Designing a nanobody against Trichuris major sperm protein

The nanobody covers a patch of strands and loops on the major sperm protein of Trichuris, where acidic side chains and exposed backbone lie beside a few hydrophobic residues. All structures and changes in binding described here are computed, and none has been measured in an experiment.

Target sequence: MAKQMPADIKTEPLDKLYFNAPFKEKKNYKIAVTNTGAKPLAWCVKSTNVSRISFDPSAGVLDANETFMFTAVTEVFEPTPENLKQDQITIEWILAPDGEGRKFNREWMQRDVIVRRKHITVFYNP

Starting nanobody: QVQLVESGGGLVQAEGSLRLSCLVSGDTSNVQSMGWYRQAPGKQREFVARINFLDKTNYADSVRGRFTISKDNSKKTLYLQMGSLQPEDTAVYYCRLRRVEIYWGQGTQVTVSS

Folding the sequences together gives this model.
């Protein structure tokens, strides 16, 4: 049997997020995610720089046509040429399993399911 | 945390109207959406209507054109105006609020007689 493809998501920002100096305080950046399909999606988010970029919340469920806004939180750091290279935020999503509630379960992502991914590039402006 | 109290349900004749209210109390920071769901006896709870933080509305196909969701932020109240009611609209109607977590009200019974 063919696995069912999750519908696409839309994000705001579309594909780029800019973190501006100074980097001496924690900063919050809002990211909105919309389920464009008719079936619920389970999503999670991660970054290439886990010590610098965290998310609140980092996972959830989106009902049909639902938009949810989560926060990317940047930590304080001292900028150097090496640590100002681009980072990447990745949103992963699957069809939410039928009949298992609406609270995200990380085990769902480990099943034999189609996982879709969308990337947002993080740029640092010194 | 957040408490939701529904009111306005009752018995109404087919083709009639009702307006449901949901009073929201507690911490309403970062509300993502509010909405109405319903559950008929022996059935699963189903989506009816939602309004999000951008004031965008969504409706189930079965109620589109007959029901209107709205909110009054000054009164911390969510509304569902239900028109052209049919017996299949009979259900317990639940208010739902989403922040990071999901909160539900206790529900209000709507009964539509033929």
């Amino acid at each position: 049997m063919a696995k069912q493809m999750p519908a696409d998501i839309k994000t705001e920002p579309l594909d780029k997020l800019y973190f501006n100096a100074p980097f001496k305080e924690k900063k919050n950046y809002k990211i909105a995610v919309t389920n464009t399909g008719a079936k619920p999606l389970a999503w999670c988010v991660k970054s290439t720089n886990v010590s610098r970029i965290s998310f609140d919340p980092s996972a959830g469920v989106l009902d049909a046509n639902e938009t949810f806004m989560f926060t990317a939180v940047t930590e304080v750091f001292e900028p150097t040429p090496e640590n100002l290279k681009q980072d990447q935020i990745t949103i992963e999503w699957i069809l939410a399993p039928d009949g298992e509630g609406r609270k995200f379960n990380r085990e769902w992502m480990q099943r034999d399911v189609i996982v879709r991914r969308k990337h947002i590039t993080v740029f640092y402006n010194p | 945390q957040v408490q939701l109290v529904e009111s306005g349900g009752g018995l109404v004749q087919a083709e009639g109207s009702l307006r449901l209210s949901c009073l929201v109390s507690g911490d309403t920071s970062n509300v993502q959406s509010m909405g109405w769901y319903r559950q008929a006896p022996g059935k699963q709870r189903e989506f009816v209507a939602r309004i999000n933080f951008l004031d965008k509305t969504n409706y189930a196909d079965s109620v589109r054109g007959r029901f209107t969701i709205s909110k009054d932020n000054s009164k911390k109240t969510l509304y569902l105006q239900m028109g052209s009611l049919q017996p299949e609209d009979t259900a317990v109607y639940y208010c739902r609020l989403r922040r990071v977590e999901i909160y539900w009200g206790q529900g209000t019974q709507v009964t539509v007689s033929s």

Numbering runs sequentially along each chain and follows no antibody scheme. Each candidate is made from, and compared with, the current lead, which at first is the starting nanobody.

The binder's Arg99, in CDR3, only grazes the target's Phe68. What does Arg99Gly do? Predicted binding is weaker, and the replacement is dropped. Gly99 is just as marginal a neighbour of Phe68, so the contacts do not explain the loss. Arginine may contribute through its charge or by supporting the loop's shape.

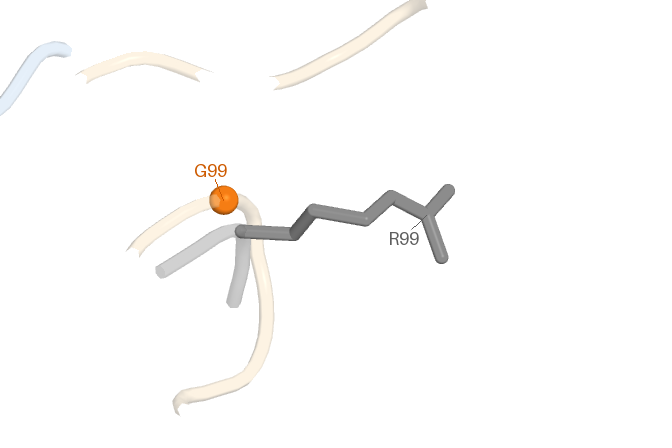
Arg99Gly, with the old side chain gray and the new one orange; target residues are blue in these close-ups, but none is near enough to appear here. Only one of the repeated predictions is pictured each time, with dashes for its possible hydrogen bonds; only those that persist from model to model count as bonds in the text.

In CDR1, Gln32 rests against the target's Phe68 and Met69 and hydrogen-bonds to the Met69 backbone. In CDR2, Arg50 bonds to the backbone of target Ala64 and lies against Glu66. How does Gln32Arg + Arg50Gln fare? It scores far below the current lead, with no reliable placement on the target. Either replacement could disrupt a backbone hydrogen bond, and their effects cannot be separated.

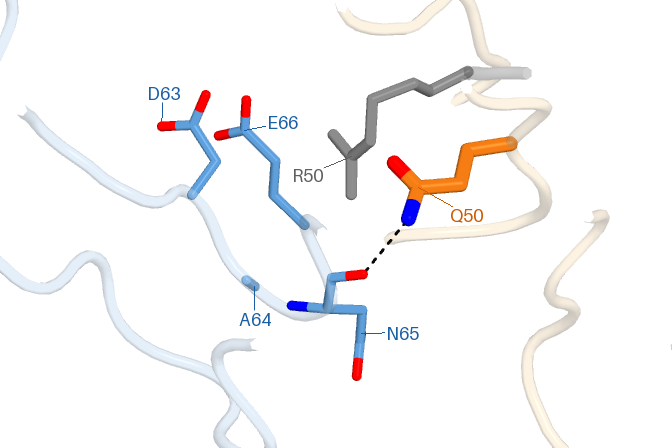
Arg50Gln beside target Asp63, Ala64, Asn65 and Glu66.

What if the binder's Arg99, at the fringe of target Phe68, becomes a large aromatic through Arg99Trp? Predicted binding is much weaker, and the binding geometry becomes uncertain. Since both tiny and bulky neutral residues do worse here, the positive charge may matter near this acidic surface.

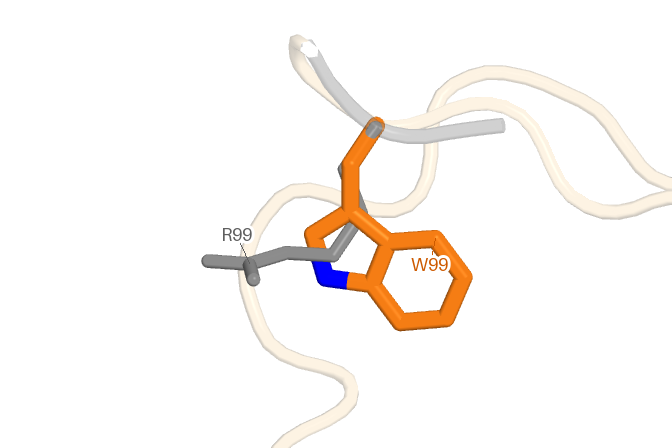
Arg99Trp, with no target residue near enough to show.

In CDR3, Arg96 forms a salt bridge with the target's Asp63. Nearby, the binder's Arg98 pairs with target Glu66, hydrogen-bonds to the Val61 backbone and leans on Phe68. What follows from Arg96Gly + Arg98His? The pair is expected to reduce affinity sharply. No dependable complex emerges, probably because glycine has no side chain and histidine is too short and too seldom charged to stand in for arginine.

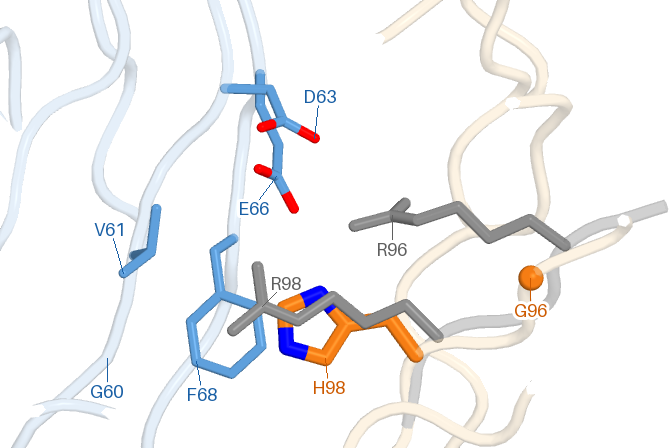
Arg96Gly + Arg98His with target Gly60, Val61, Asp63, Glu66 and Phe68.

The ring of Phe53, in CDR2, sits against the target's Thr67 and Met69. How does Phe53Gly compare? It scores below the current lead, and its position on the target is unresolved. Glycine presumably gives up the nonpolar contact that the ring makes with these side chains.

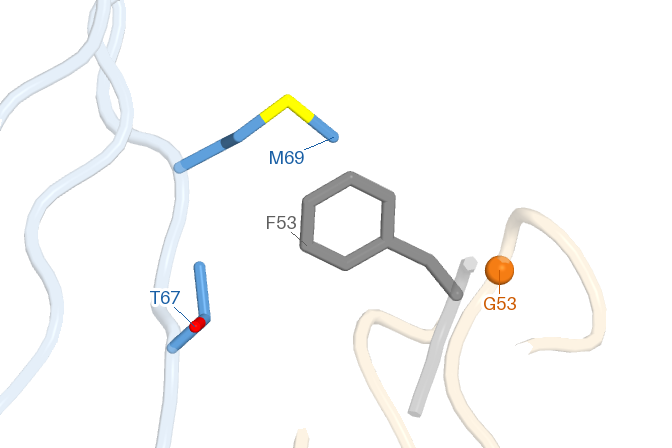
Phe53Gly beside target Thr67 and Met69.

The binder's Asn58, in CDR2, brushes target Asn65, while its Arg96 pairs with target Asp63. What is the effect of Asn58Lys + Arg96Lys? Predicted binding is greatly reduced, with no trustworthy arrangement of the chains. Lysine keeps the charge at position 96 but lacks arginine's flat, forked hydrogen-bonding group. That may be the cost, although Lys58 could also be responsible.

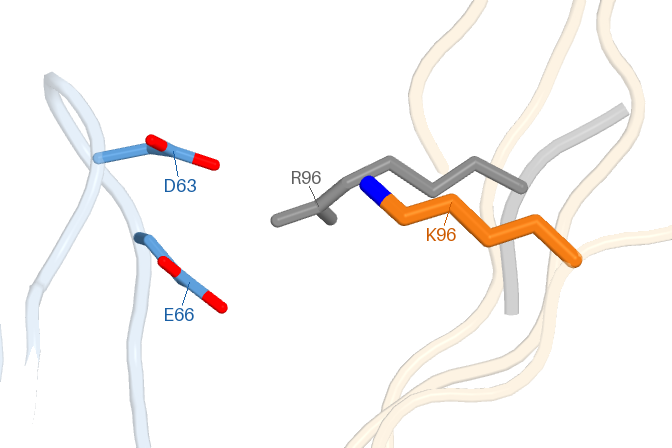
Arg96Lys with target Asp63 and Glu66.

In CDR2, Asn52 lightly touches the target's Thr67, and its neighbour Phe53 covers target Thr67 and Met69. Where does Asn52Ser + Phe53Lys land? Predicted binding is weaker. Neither new residue holds a steady contact, although the binder's framework Tyr37 now presses against target Asp63. As with glycine, losing the ring at position 53 is a plausible cause.

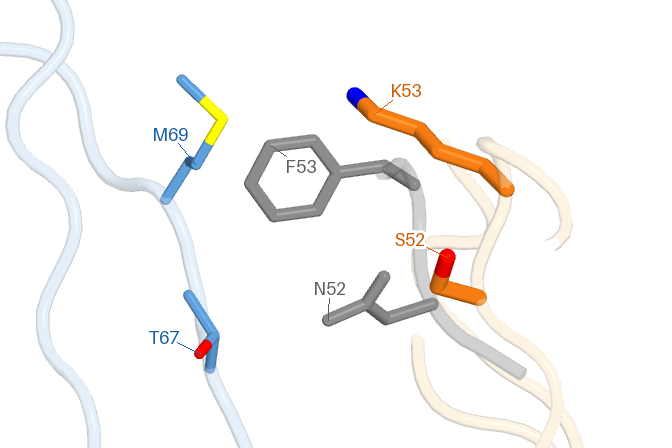
Asn52Ser + Phe53Lys near target Thr67 and Met69.

Val100 in CDR3 rests on the target's Pro57, and the binder's Arg99 skims target Phe68. What comes of Arg99Trp + Val100Pro? The candidate scores far below the current lead and cannot be placed with confidence. Tryptophan alone already causes a large loss, so this says little about proline.

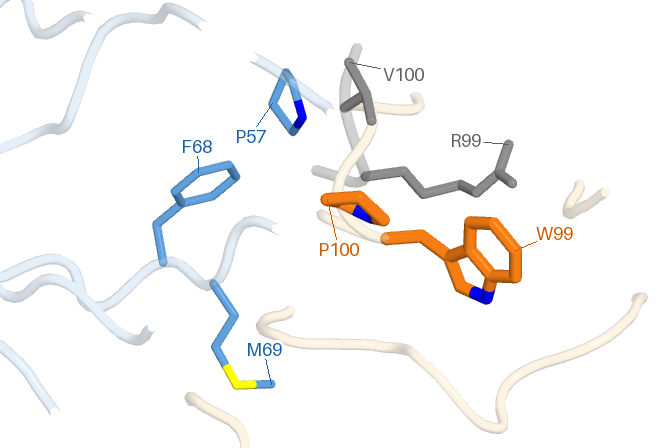
Arg99Trp + Val100Pro with target Pro57, Phe68 and Met69.

Leu54 in CDR2 has no steady partner, whereas the binder's Val100 meets target Pro57. How does Leu54Arg + Val100Thr fare? Predicted binding is stronger, and this candidate becomes the current lead. Arg54 forms a salt bridge with the target's Glu12, and Thr100, similar in shape to valine, stays against Pro57. The binder's Gln32 loses its packing against target Met69. The new charge pair is a likely source of the gain, though this candidate alone cannot establish that.

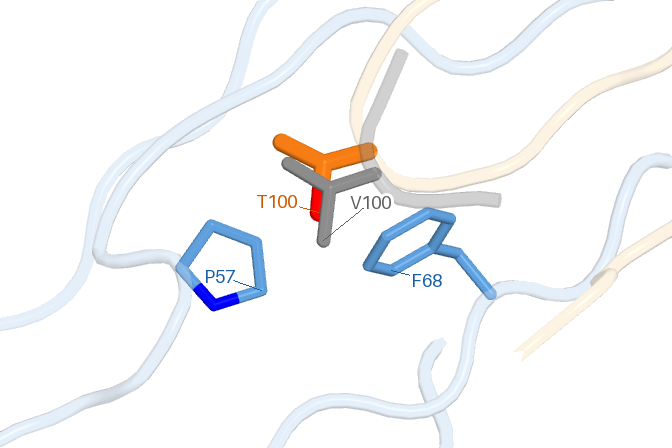
Val100Thr beside target Pro57 and Phe68.

The binder's Asn58 just reaches target Asn65, and its Arg98 engages target Val61, Glu66 and Phe68. What does Asn58Leu + Arg98Tyr do? It is expected to reduce affinity greatly, and it yields no reliable complex. Tyrosine could in principle lie against Phe68, but it cannot form a salt bridge with Glu66. Leucine's share in the loss is unknown.

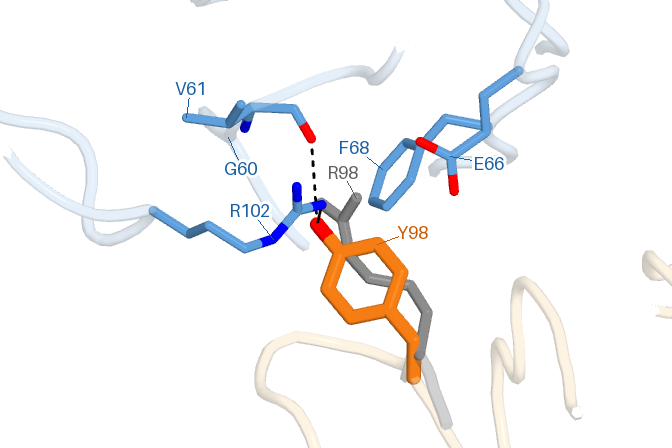
Arg98Tyr among target Gly60, Val61, Glu66, Phe68 and Arg102.

Phe53Ile + Arg98Tyr changes the same arginine along with the binder's ring over target Thr67 and Met69. What is the result? Predicted binding is much weaker, and the placement is again uncertain. Isoleucine keeps position 53 hydrophobic, but the candidate still lacks Arg98, which may be enough to explain the drop.

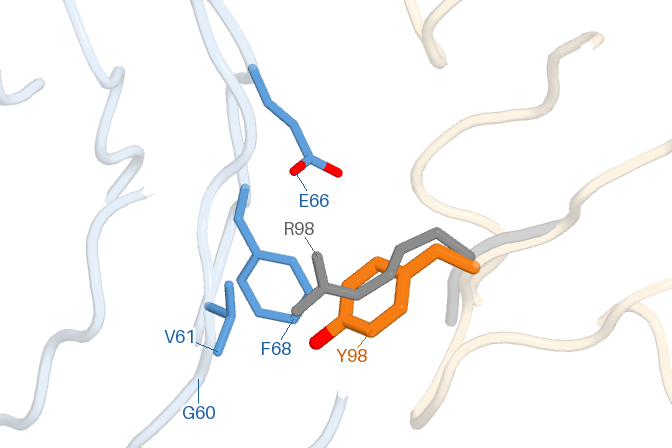
Arg98Tyr, laid onto the earlier design's pose, with target Gly60, Val61, Glu66 and Phe68.

The binder's Thr100 lies against target Pro57. What happens when Thr100Val restores the original residue? Predicted binding is essentially unchanged, and the current lead keeps threonine. Valine also meets Pro57, and the binder's Arg98 gains packing against target Glu66. Because this candidate differs from the start only by Leu54Arg, the earlier gain can be credited to Arg54.

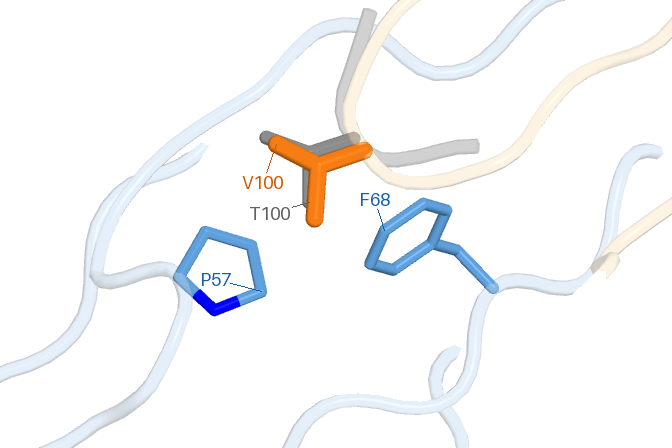
Thr100Val beside target Pro57 and Phe68.

What does Arg98Tyr do alone, replacing the binder's link to target Val61, Glu66 and Phe68? It scores far below the current lead, with no well-defined binding mode. This replacement is therefore sufficient for a large loss like those of both pairs containing it. The site appears to need arginine's combination of reach, charge and hydrogen-bond donors.

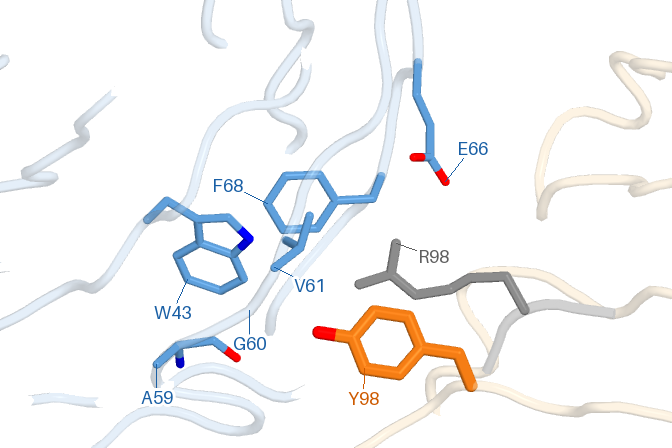
Arg98Tyr with target Trp43, Ala59, Gly60, Val61, Glu66 and Phe68.

Arg98Phe + Thr100Val puts a purely hydrocarbon ring at that same site and also alters the binder's contact with target Pro57. How does it compare? Predicted binding is greatly reduced, and no dependable contacts can be read. Thr100Val is neutral alone, which points to Phe98, a residue with no charge or side-chain hydrogen bond to offer target Glu66.

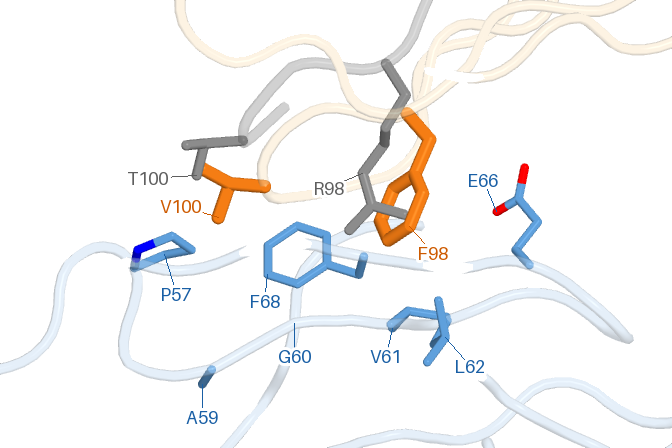
Arg98Phe + Thr100Val among target residues including Pro57, Val61, Glu66 and Phe68.

The binder's Asn58 makes only glancing contact with target Asn65. What is the effect of Asn58Gln? It is expected to enhance affinity and is carried into the current lead. Gln58 hydrogen-bonds to the Asn65 backbone, and the binder's Gln32 regains its packing against target Met69. Glutamine's extra methylene probably brings the same amide group within bonding distance.

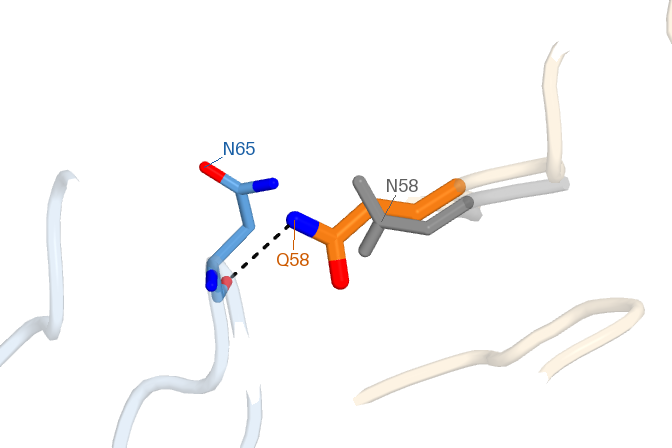
Asn58Gln beside target Asn65.

In the current lead, Arg50 lies along the target's Glu66. What follows from Arg50Asn? Predicted binding is far weaker, and the nanobody has no reliable position. Together with the earlier pair containing Arg50Gln, this suggests that a shorter, neutral amide is a poor substitute for a long, positive side chain beside Glu66.

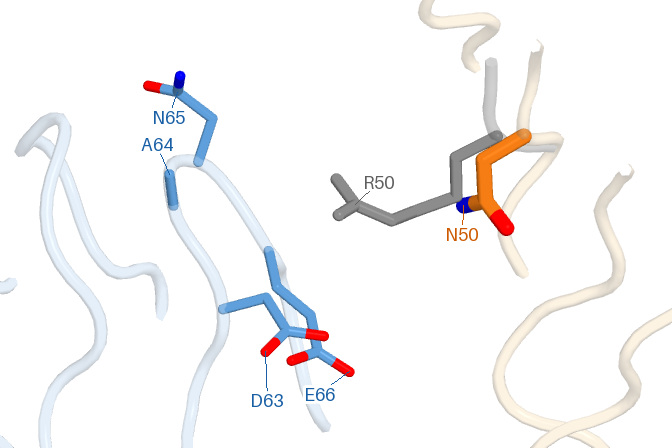
Arg50Asn with target Asp63, Ala64, Asn65 and Glu66.

Ser33 in CDR1 scarcely reaches target Glu66, and the binder's Asn52 now has no steady partner. Where does Ser33Asn + Asn52Asp land? It scores above the current lead and takes its place. Asn33 hydrogen-bonds to Glu66, while Asp52 still makes no lasting contact. Asparagine's longer reach at position 33 is a reasonable explanation, but neither replacement is tested alone.

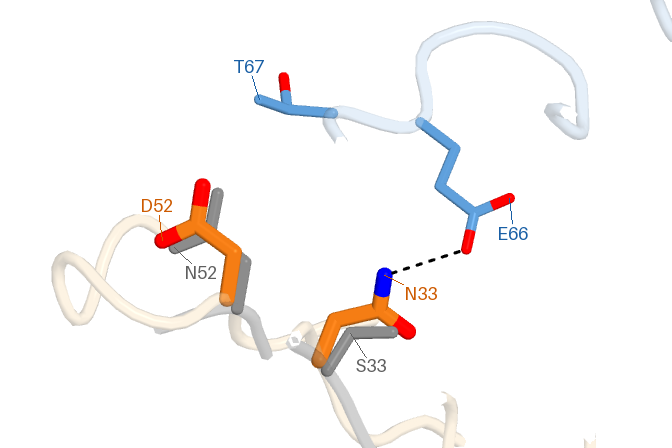
Ser33Asn + Asn52Asp near target Glu66 and Thr67.

The binder's Phe53 still covers target Thr67 and Met69, and its Arg98 still meets target Val61, Glu66 and Phe68. What does Phe53Tyr + Arg98Trp do? Predicted binding is sharply reduced, with no credible complex, and the pair is dropped. Tryptophan, like the other rings tried at position 98, probably cannot replace arginine's salt bridge. The effect of Tyr53 remains unknown.

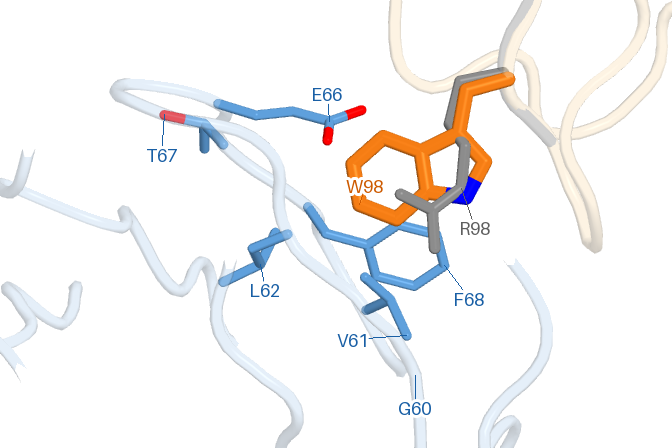
Arg98Trp, laid onto the earlier design's pose, with target Gly60, Val61, Leu62, Glu66, Thr67 and Phe68.

The best design overall carries Ser33Asn + Asn52Asp + Leu54Arg + Asn58Gln + Val100Thr. Its predicted binding is far stronger than that of the starting nanobody, and its interface is modelled with confidence.

Final nanobody: QVQLVESGGGLVQAEGSLRLSCLVSGDTSNVQNMGWYRQAPGKQREFVARIDFRDKTQYADSVRGRFTISKDNSKKTLYLQMGSLQPEDTAVYYCRLRRTEIYWGQGTQVTVSS

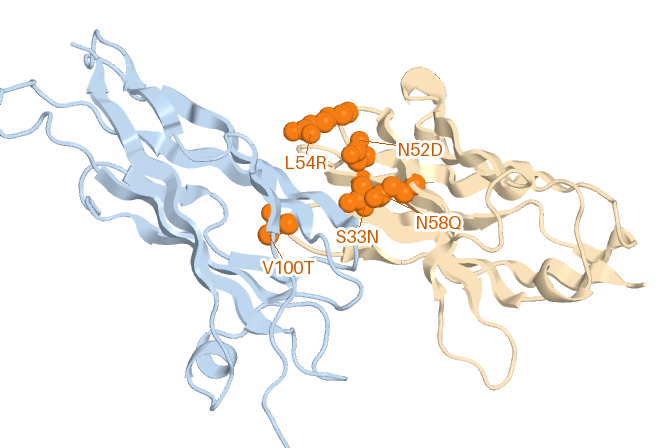
The whole final complex, with the target pale blue, the binder pale orange and the side chains that differ from the start as orange spheres.

The predictions favor a binder that meets this target's acidic residues with arginines. In the final model, the binder's Arg98 pairs with target Glu66 while contacting the Val61 backbone and Phe68. Its Arg96 bridges to target Asp63 and Glu66, its Arg50 lies against Glu66 and bonds to the Ala64 backbone, and its Arg54 reaches Glu12. The evidence is clearest for binder positions 50, 54 and 98, since position 96 changes only in pairs.

Around these charges, the predictions favor polar side chains long enough to form hydrogen bonds: Gln58 to the target's Asn65 backbone, Gln32 to its Met69 backbone, Asn33 to its Glu66 and Tyr37 to its Asp63. They also favor keeping Phe53 over target Thr67 and Met69, with either valine or threonine at position 100 against target Pro57. The binder's Glu101 pairs with target Lys103, and its Ile102 and Trp104 rest on target Arg102, although no candidate tests these positions.

On this computed evidence, the replacements to avoid are rings at binder position 98, neutral amides at 50, loss of the hydrophobic side chain at 53, and glycine or tryptophan in place of Arg99, even though that residue makes little direct contact with the target.